The target was an ImmA/IrrE family metallo-endopeptidase from Lactobacillus.

Target sequence: MSNLIAWLYNYAFKHKIGVLQIFTKPEYSSLSDKSKQLIIININWKNKKELPFIIGHEIGHILAGEPGLSNYCGTPLTPNERRADLFSLNLIFNYASKQYDCFDEPIQFIEQYGIPYRMLADTVNLYKRNSQLVF

Starting minibinder sequence: NEEEPIIIVMEKDENGILSITINHEGEIRAKLQLNADLPKETILEIFKEFIRQFYRFYRDEFDEDDDDEDDEEFEKLLEELVEQLEEFLDQ

Folding the sequences together gives this model.
Amino acid sequence: MSNLIAWLYNYAFKHKIGVLQIFTKPEYSSLSDKSKQLIIININWKNKKELPFIIGHEIGHILAGEPGLSNYCGTPLTPNERRADLFSLNLIFNYASKQYDCFDEPIQFIEQYGIPYRMLADTVNLYKRNSQLVF
Amino acid sequence: NEEEPIIIVMEKDENGILSITINHEGEIRAKLQLNADLPKETILEIFKEFIRQFYRFYRDEFDEDDDDEDDEEFEKLLEELVEQLEEFLDQ
Repeated sequence: MSNLIAWLYNYAFKHKIGVLQIFTKPEYSSLSDKSKQLIIININWKNKKELPFIIGHEIGHILAGEPGLSNYCGTPLTPNERRADLFSLNLIFNYASKQYDCFDEPIQFIEQYGIPYRMLADTVNLYKRNSQLVF
Repeated sequence: NEEEPIIIVMEKDENGILSITINHEGEIRAKLQLNADLPKETILEIFKEFIRQFYRFYRDEFDEDDDDEDDEEFEKLLEELVEQLEEFLDQ
């Protein structure tokens, strides 16, 4: 288990969120269940480099107070899915900042931490905000 | 029913994290981790969901027949596992 994944799981535990890791078919998406304060992570996901982002995404669903069952794939995109993506991006960016991993370009951050490329524009905006604040 | 046993390990570490691991054929198939400070009733409810999700995943992968006898055997197993967890938590 990578240091980032361990950090994310400890973040979940601090928020009273349980973690269920399951080894199943690579096409089965991870889930969150707010009623049980539980995230369900398919550790055999087809793109394993995405696992940290997926974990943060599912945590985001729980912490946003979204009712019912949510899943990562196989459902239409919603504002809730967008919020969960942004939550995960910001959470992993905070981890990277604590590690003093300051990459010159957003694409380097994305590739290092397994962030989906759909988040590139959001990462550029995050870099702009932090560059202005740091200076 | 299976040639290799399914082994379930229940542990609580020094940080108060309860871990429940399902092993089959020398492989970890599923692992539930949660804060042991949660109310016992909440832990048992989460555990039931854990075992039900595990059963659904393995039923879909290995047994394409939706046999009512398999579901009844599962419910008996689930009752036994809940009793074992409850005993573990009472230690």

All structures and changes in binding were predicted computationally, and none was confirmed by measurement.

## Mutant 1: R29I and Q33N

Both mutations lay on the binder's third strand, where R29 and Q33 made backbone hydrogen bonds with target F23 and V19, respectively, and Q33 also rested against target F13. Under R29I and Q33N, the interface was predicted to weaken, so the starting design remained the current lead. The mutant could not be placed reliably on the target. The shorter asparagine may have lost its reach to F13, but neither change was tested alone.

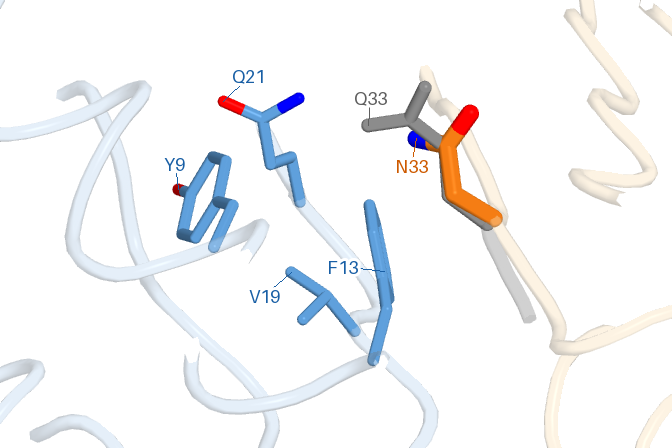
Q33N overlaid on the earlier design's pose, with the old side chain gray, the new one orange, and target Y9, F13, V19 and Q21 blue. Here and below, any dashes link polar atoms that lie close in one sampled model; some don't hold up in repeat predictions, and the text doesn't count them.

## Mutant 2: N35R

Farther along that strand, N35 only grazed target F13 and K16. Next to the current lead, the N35R mutant was predicted to bind far better, and the mutation was carried forward. The arginine packed against both residues. Its long aliphatic stem probably covered surface on the ring and the lysine chain that asparagine could not reach, outweighing any repulsion between the positive charges.

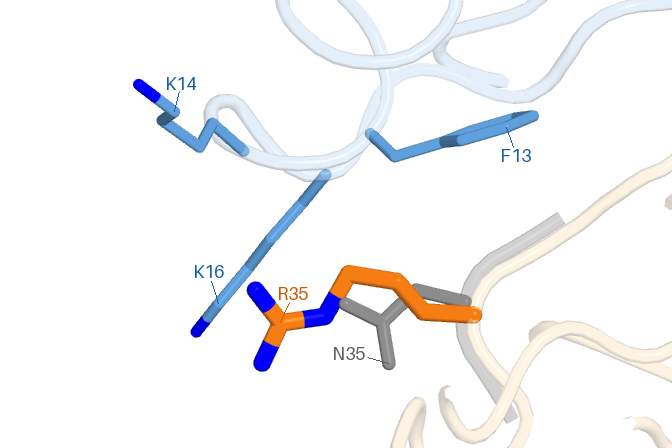
N35R with target F13, K14 and K16.

## Mutant 3: L32I

L32, in the middle of the third strand, sat against target L20. In terms of predicted binding, L32I made the binder far inferior to the current lead and was dropped. No dependable binding mode emerged. Isoleucine is just as hydrophobic but branches closer to the backbone, which suggests that shape mattered here.

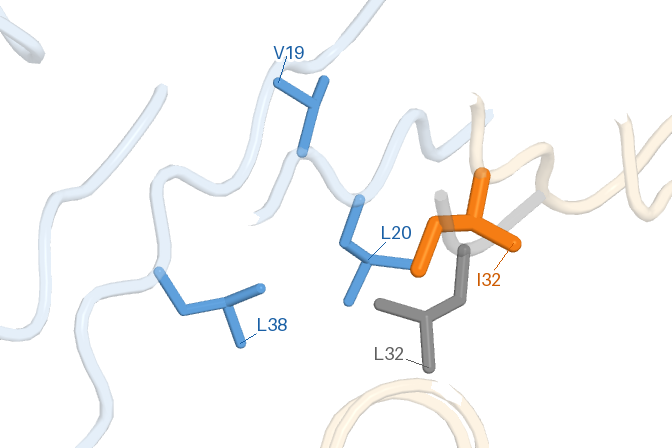
L32I with target V19, L20 and L38.

## Mutant 4: L34Y

On the same strand, L34 made glancing contact with target F13 and G18. Under L34Y, the modelled interface became much weaker, and leucine stayed. The position of the mutant on the target was uncertain. A bulky ring with a polar tip may have been hard to accommodate so near the paired strands.

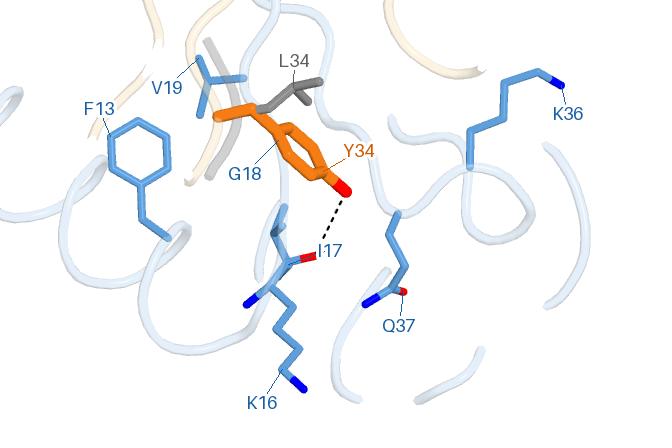
L34Y amid target residues including F13, K16, G18 and K36.

## Mutant 5: K31N

K31 joined the third strand to target Q21 through backbone hydrogen bonding. Compared with the current lead, the K31N mutant was expected to bind about equally well and was not adopted. Asparagine preserved the pairing and added a hydrogen bond to Q21. Such a bond often just replaces one made with water, which could explain the lack of benefit.

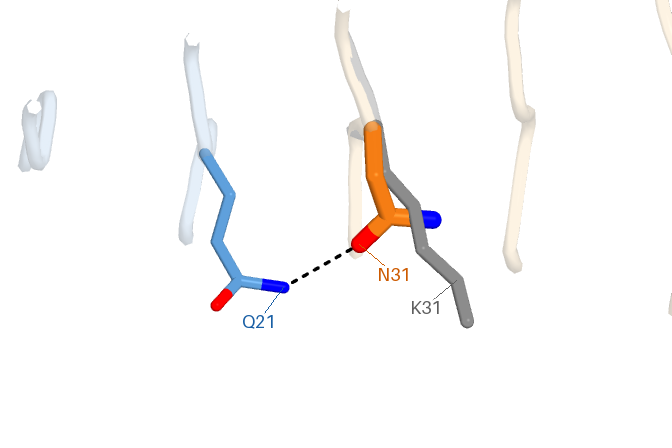
K31N with target Q21.

## Mutant 6: E61R

E61, on the binder's first helix, lay against target K25. For computed binding, E61R left the binder on par with the current lead, which kept its glutamate. The arginine found no lasting partner. It may have turned away from the like-charged lysine, and the lost contact apparently counted for little.

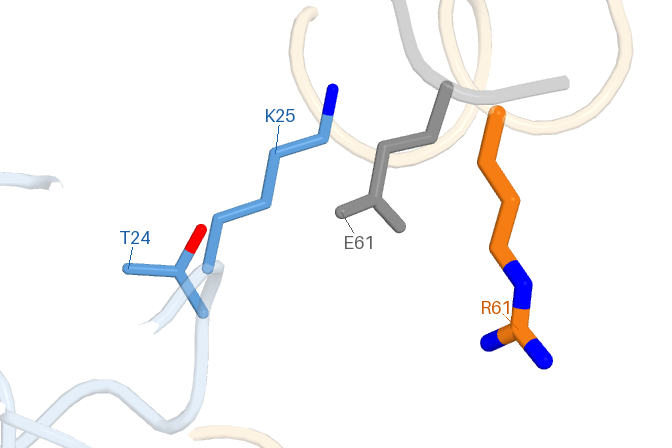
E61R with target T24 and K25.

## Mutant 7: L34V and L38W

Binder L34 brushed target F13 and G18, while binder L38, in the following loop, just reached target K16. With L34V and L38W, the interface was predicted to become weaker, and both were discarded.

The valine kept the same light contacts, and the tryptophan spread over target F13, K16, I17 and G18. Binder A30, E49 and Q53 gained packing against target I22, L38 and I40, respectively, but binder R35 lost its packing on K16. The tryptophan may have displaced that useful arginine, although the valine could also have been responsible. Added contacts did not guarantee a better prediction.

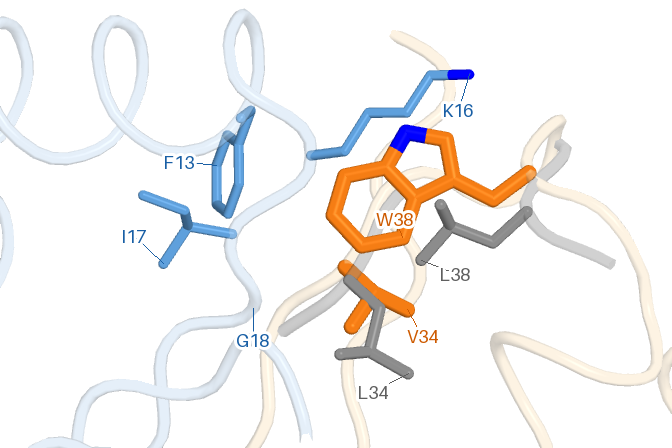
L38W and L34V with target F13, K16, I17 and G18.

## Mutant 8: A30T

The small A30 on the third strand lightly touched target Q21 and I22. Next to the current lead, the A30T mutant was predicted to bind far worse, so alanine was retained. The modelling gave no trustworthy complex. The space beside the paired strands plausibly suited a methyl group better than a branched side chain bearing a hydroxyl.

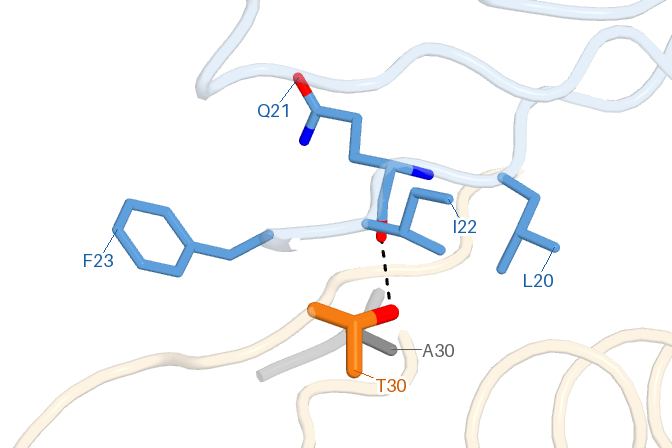
A30T with target L20, Q21, I22 and F23.

## Mutant 9: I46F and F50W

From the first helix, I46 packed against target L38 and F50 against target L20. In predicted binding, I46F and F50W together put the binder far below the current lead, and neither was kept. The mutant had no well-defined placement. Enlarging two residues on one helical face may have overfilled the space against the target, though either alone might have done the damage.

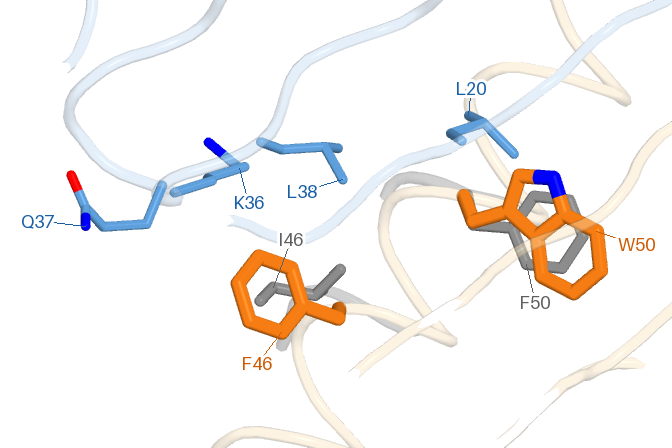
I46F and F50W with target L20, K36, Q37 and L38.

## Mutant 10: L32R and F50M

Strand residue L32 and helix residue F50 converged on target L20. Under L32R and F50M, the computed interface became much weaker, and the pair was rejected. No reliable arrangement of the two chains was found. Burying a charge against leucine was a likely cost, and losing the aromatic ring may have added to it.

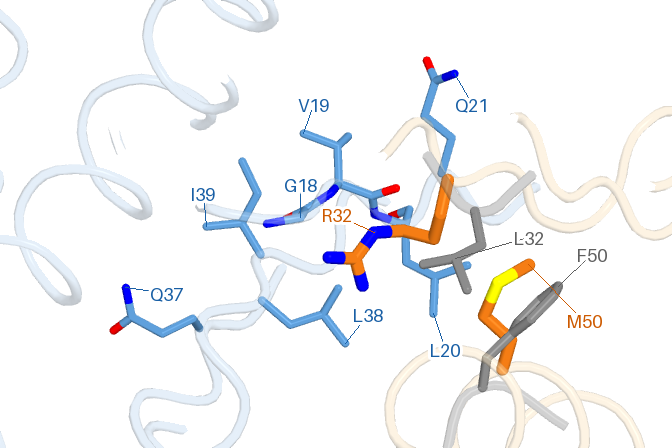
L32R and F50M overlaid on the earlier design's pose, near target residues including V19, L20 and L38.

## Mutant 11: I28V

I28, early in the third strand, skimmed target F23. Beside the current lead, the I28V mutant was predicted to bind about as well, and isoleucine stayed. Valine made the same faint contact, so the missing carbon probably contributed little in this setting.

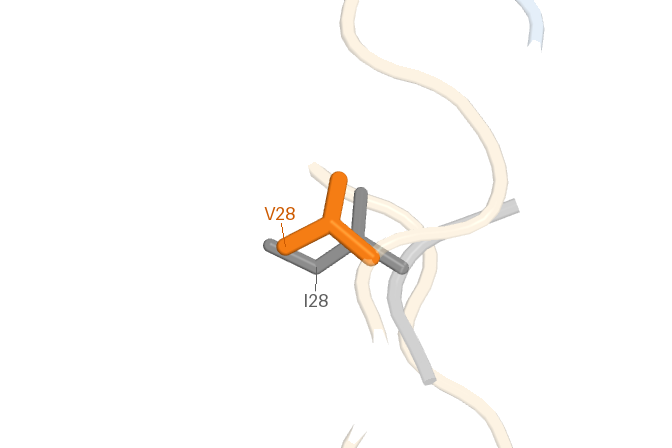
I28V, with no target residue near enough to be drawn.

## Mutant 12: R29W and R35F

On the third strand, R29 paired with the backbone of target F23, and R35 leaned on target F13 and K16. In terms of expected binding, R29W and R35F made the binder far inferior to the current lead, so both arginines remained. The bound geometry was left unresolved. A rigid ring may have been a poor substitute for the flexible reach of R35, but R29 was also replaced here, as in the unsuccessful first mutant.

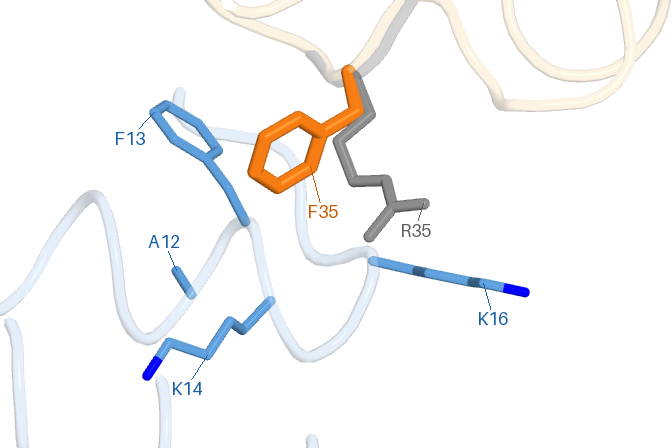
R35F overlaid on the earlier design's pose, with target A12, F13, K14 and K16.

## Mutant 13: L32T

This mutation returned to binder L32 and its contact with target L20. Under L32T, the interface was predicted to weaken greatly, and the current lead stood. There was no credible complex to inspect. Threonine is shorter and more polar than leucine and branches early like isoleucine, so it probably covered L20 poorly.

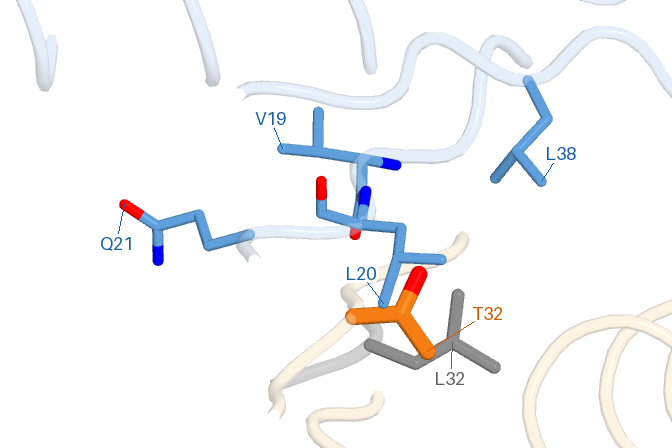
L32T overlaid on the earlier design's pose, with target V19, L20, Q21 and L38.

## Mutant 14: L32F and E61R

Binder L32 rested on target L20, and helix residue E61 on target K25. Relative to the current lead, the mutant with L32F and E61R was computed to bind far worse and was set aside. Its placement was unreliable. Because E61R alone had changed little, suspicion fell on the phenylalanine, whose broad ring presumably did not fit where leucine did.

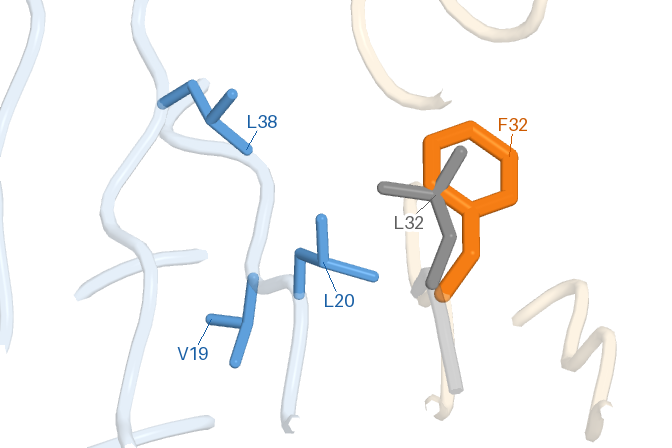
L32F with target V19, L20 and L38.

## Mutant 15: L34W and F57W

In the current lead, strand residue L34 grazed target F13 and G18, and F57 on the first helix only just met target Y28. For predicted binding, L34W and F57W left the binder far inferior, and both were dropped. No convincing bound structure resulted. Crowding at position 34 would agree with the L34Y result, while the effect of F57W could not be separated.

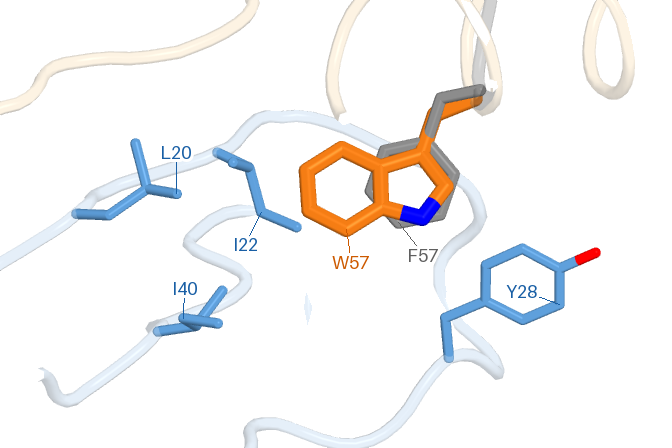
F57W with target L20, I22, Y28 and I40.

## Mutant 16: K31I and E45D

Strand residue K31 paired with the backbone of target Q21, and E45 on the first helix had a marginal contact with target K36. Under K31I and E45D, the interface was predicted to become stronger, and both were carried forward.

I31 kept the backbone pairing and packed against target F23, as binder I28 now did too, while D45 had no persistent contact. Isoleucine favors strands and offers the ring a nonpolar surface, which the asparagine tried earlier could not. That made K31I the likelier contributor, although it was never isolated.

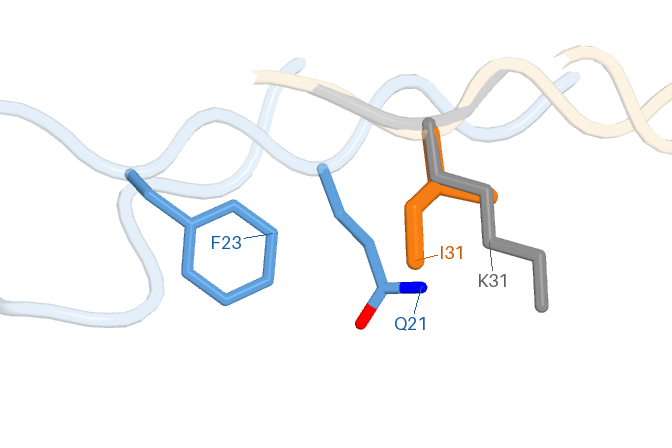
K31I with target Q21 and F23.

## Mutant 17: D60E

D60, on the first helix, had no stable contact with the target. Next to the current lead, the D60E mutant was expected to bind about equally well and was not taken up. Glutamate found no partner either, consistent with a small change that preserved the charge.

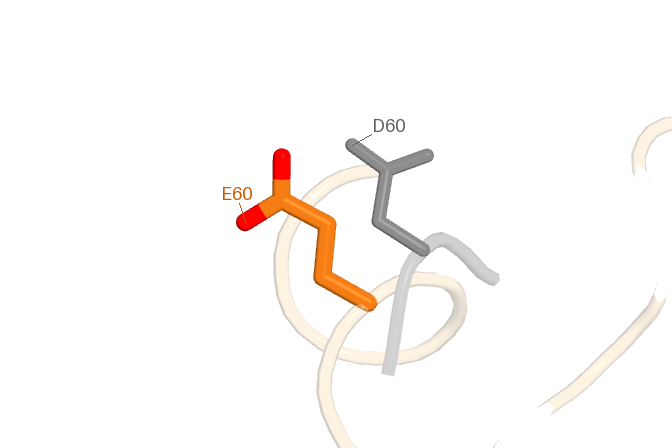
D60E, with no target residue close enough to show.

## Mutant 18: I7S

I7 lay on the binder's first strand and did not steadily engage the target. In terms of predicted binding, I7S made the binder superior to the current lead, and it was kept. Serine made no lasting target contact either. Elsewhere, binder E61 gained a salt bridge with target K25, and binder L38 lost its packing on target K16. A subtle shift in the fold was possible, but the contacts did not really explain the gain.

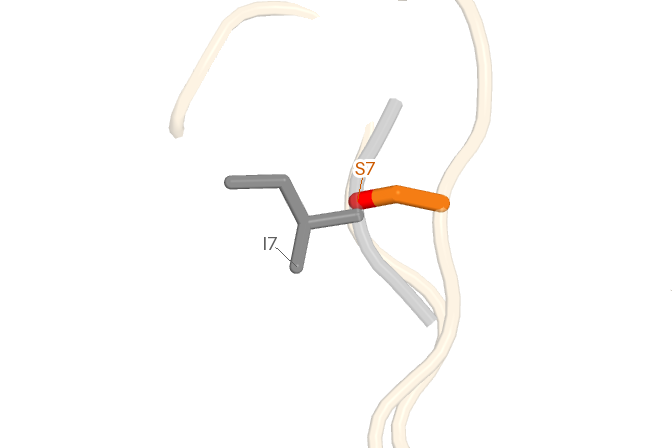
I7S, with no target residue within drawing range.

## The final design and what the target wants

The best design overall carried I7S, K31I, N35R and E45D. It was predicted to bind far better than the start, with a confidently modelled interface.

Final sequence: NEEEPISIVMEKDENGILSITINHEGEIRAILQLRADLPKETILDIFKEFIRQFYRFYRDEFDEDDDDEDDEEFEKLLEELVEQLEEFLDQ

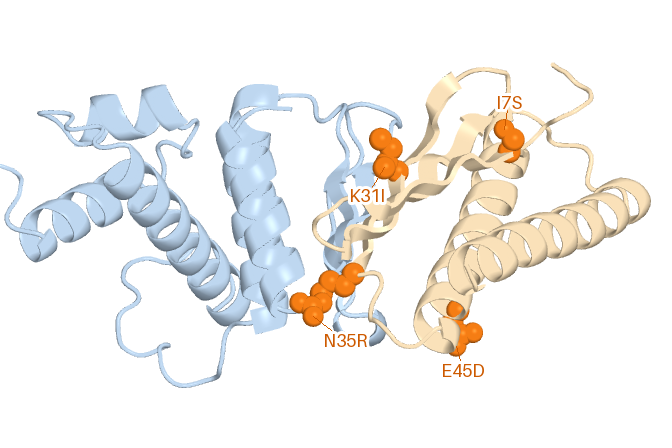
The whole final complex, with the target pale blue, the binder pale orange, and side chains that differ from the start as orange spheres.

The predictions favor a binder strand whose positions 29, 31 and 33 pair with the backbone of target F23, Q21 and V19. Between them, they favor a small alanine at 30 against target I22 and specifically leucine at 32 against target L20. A long arginine at 35 gave the clearest gain, and in the final model it packed on target F13 and K16 and hydrogen bonded to the F13 backbone. Binder I17 and Q33 also covered F13. Aliphatic side chains at 28 and, probably, 31 suit target F23.

On the helix, the favored design kept F50 against target L20 and I22, F57 against target Y28, and I46 against target K36. Its acidic E49 and E61 formed salt bridges with target K36 and K25, and E61 also hydrogen bonded to Y28. The case for these charges is weaker, since E49 sat near the like-charged target D33 and reversing the charge at 61 had made little difference.

The predictions argue against replacing binder L32, putting threonine at 30, placing a large aromatic at 34, enlarging 46 and 50 together, or exchanging both R29 and R35 for aromatics. They favor preserving the close fit at the center of the strand and adding packing toward the target's two phenylalanines, F13 and F23.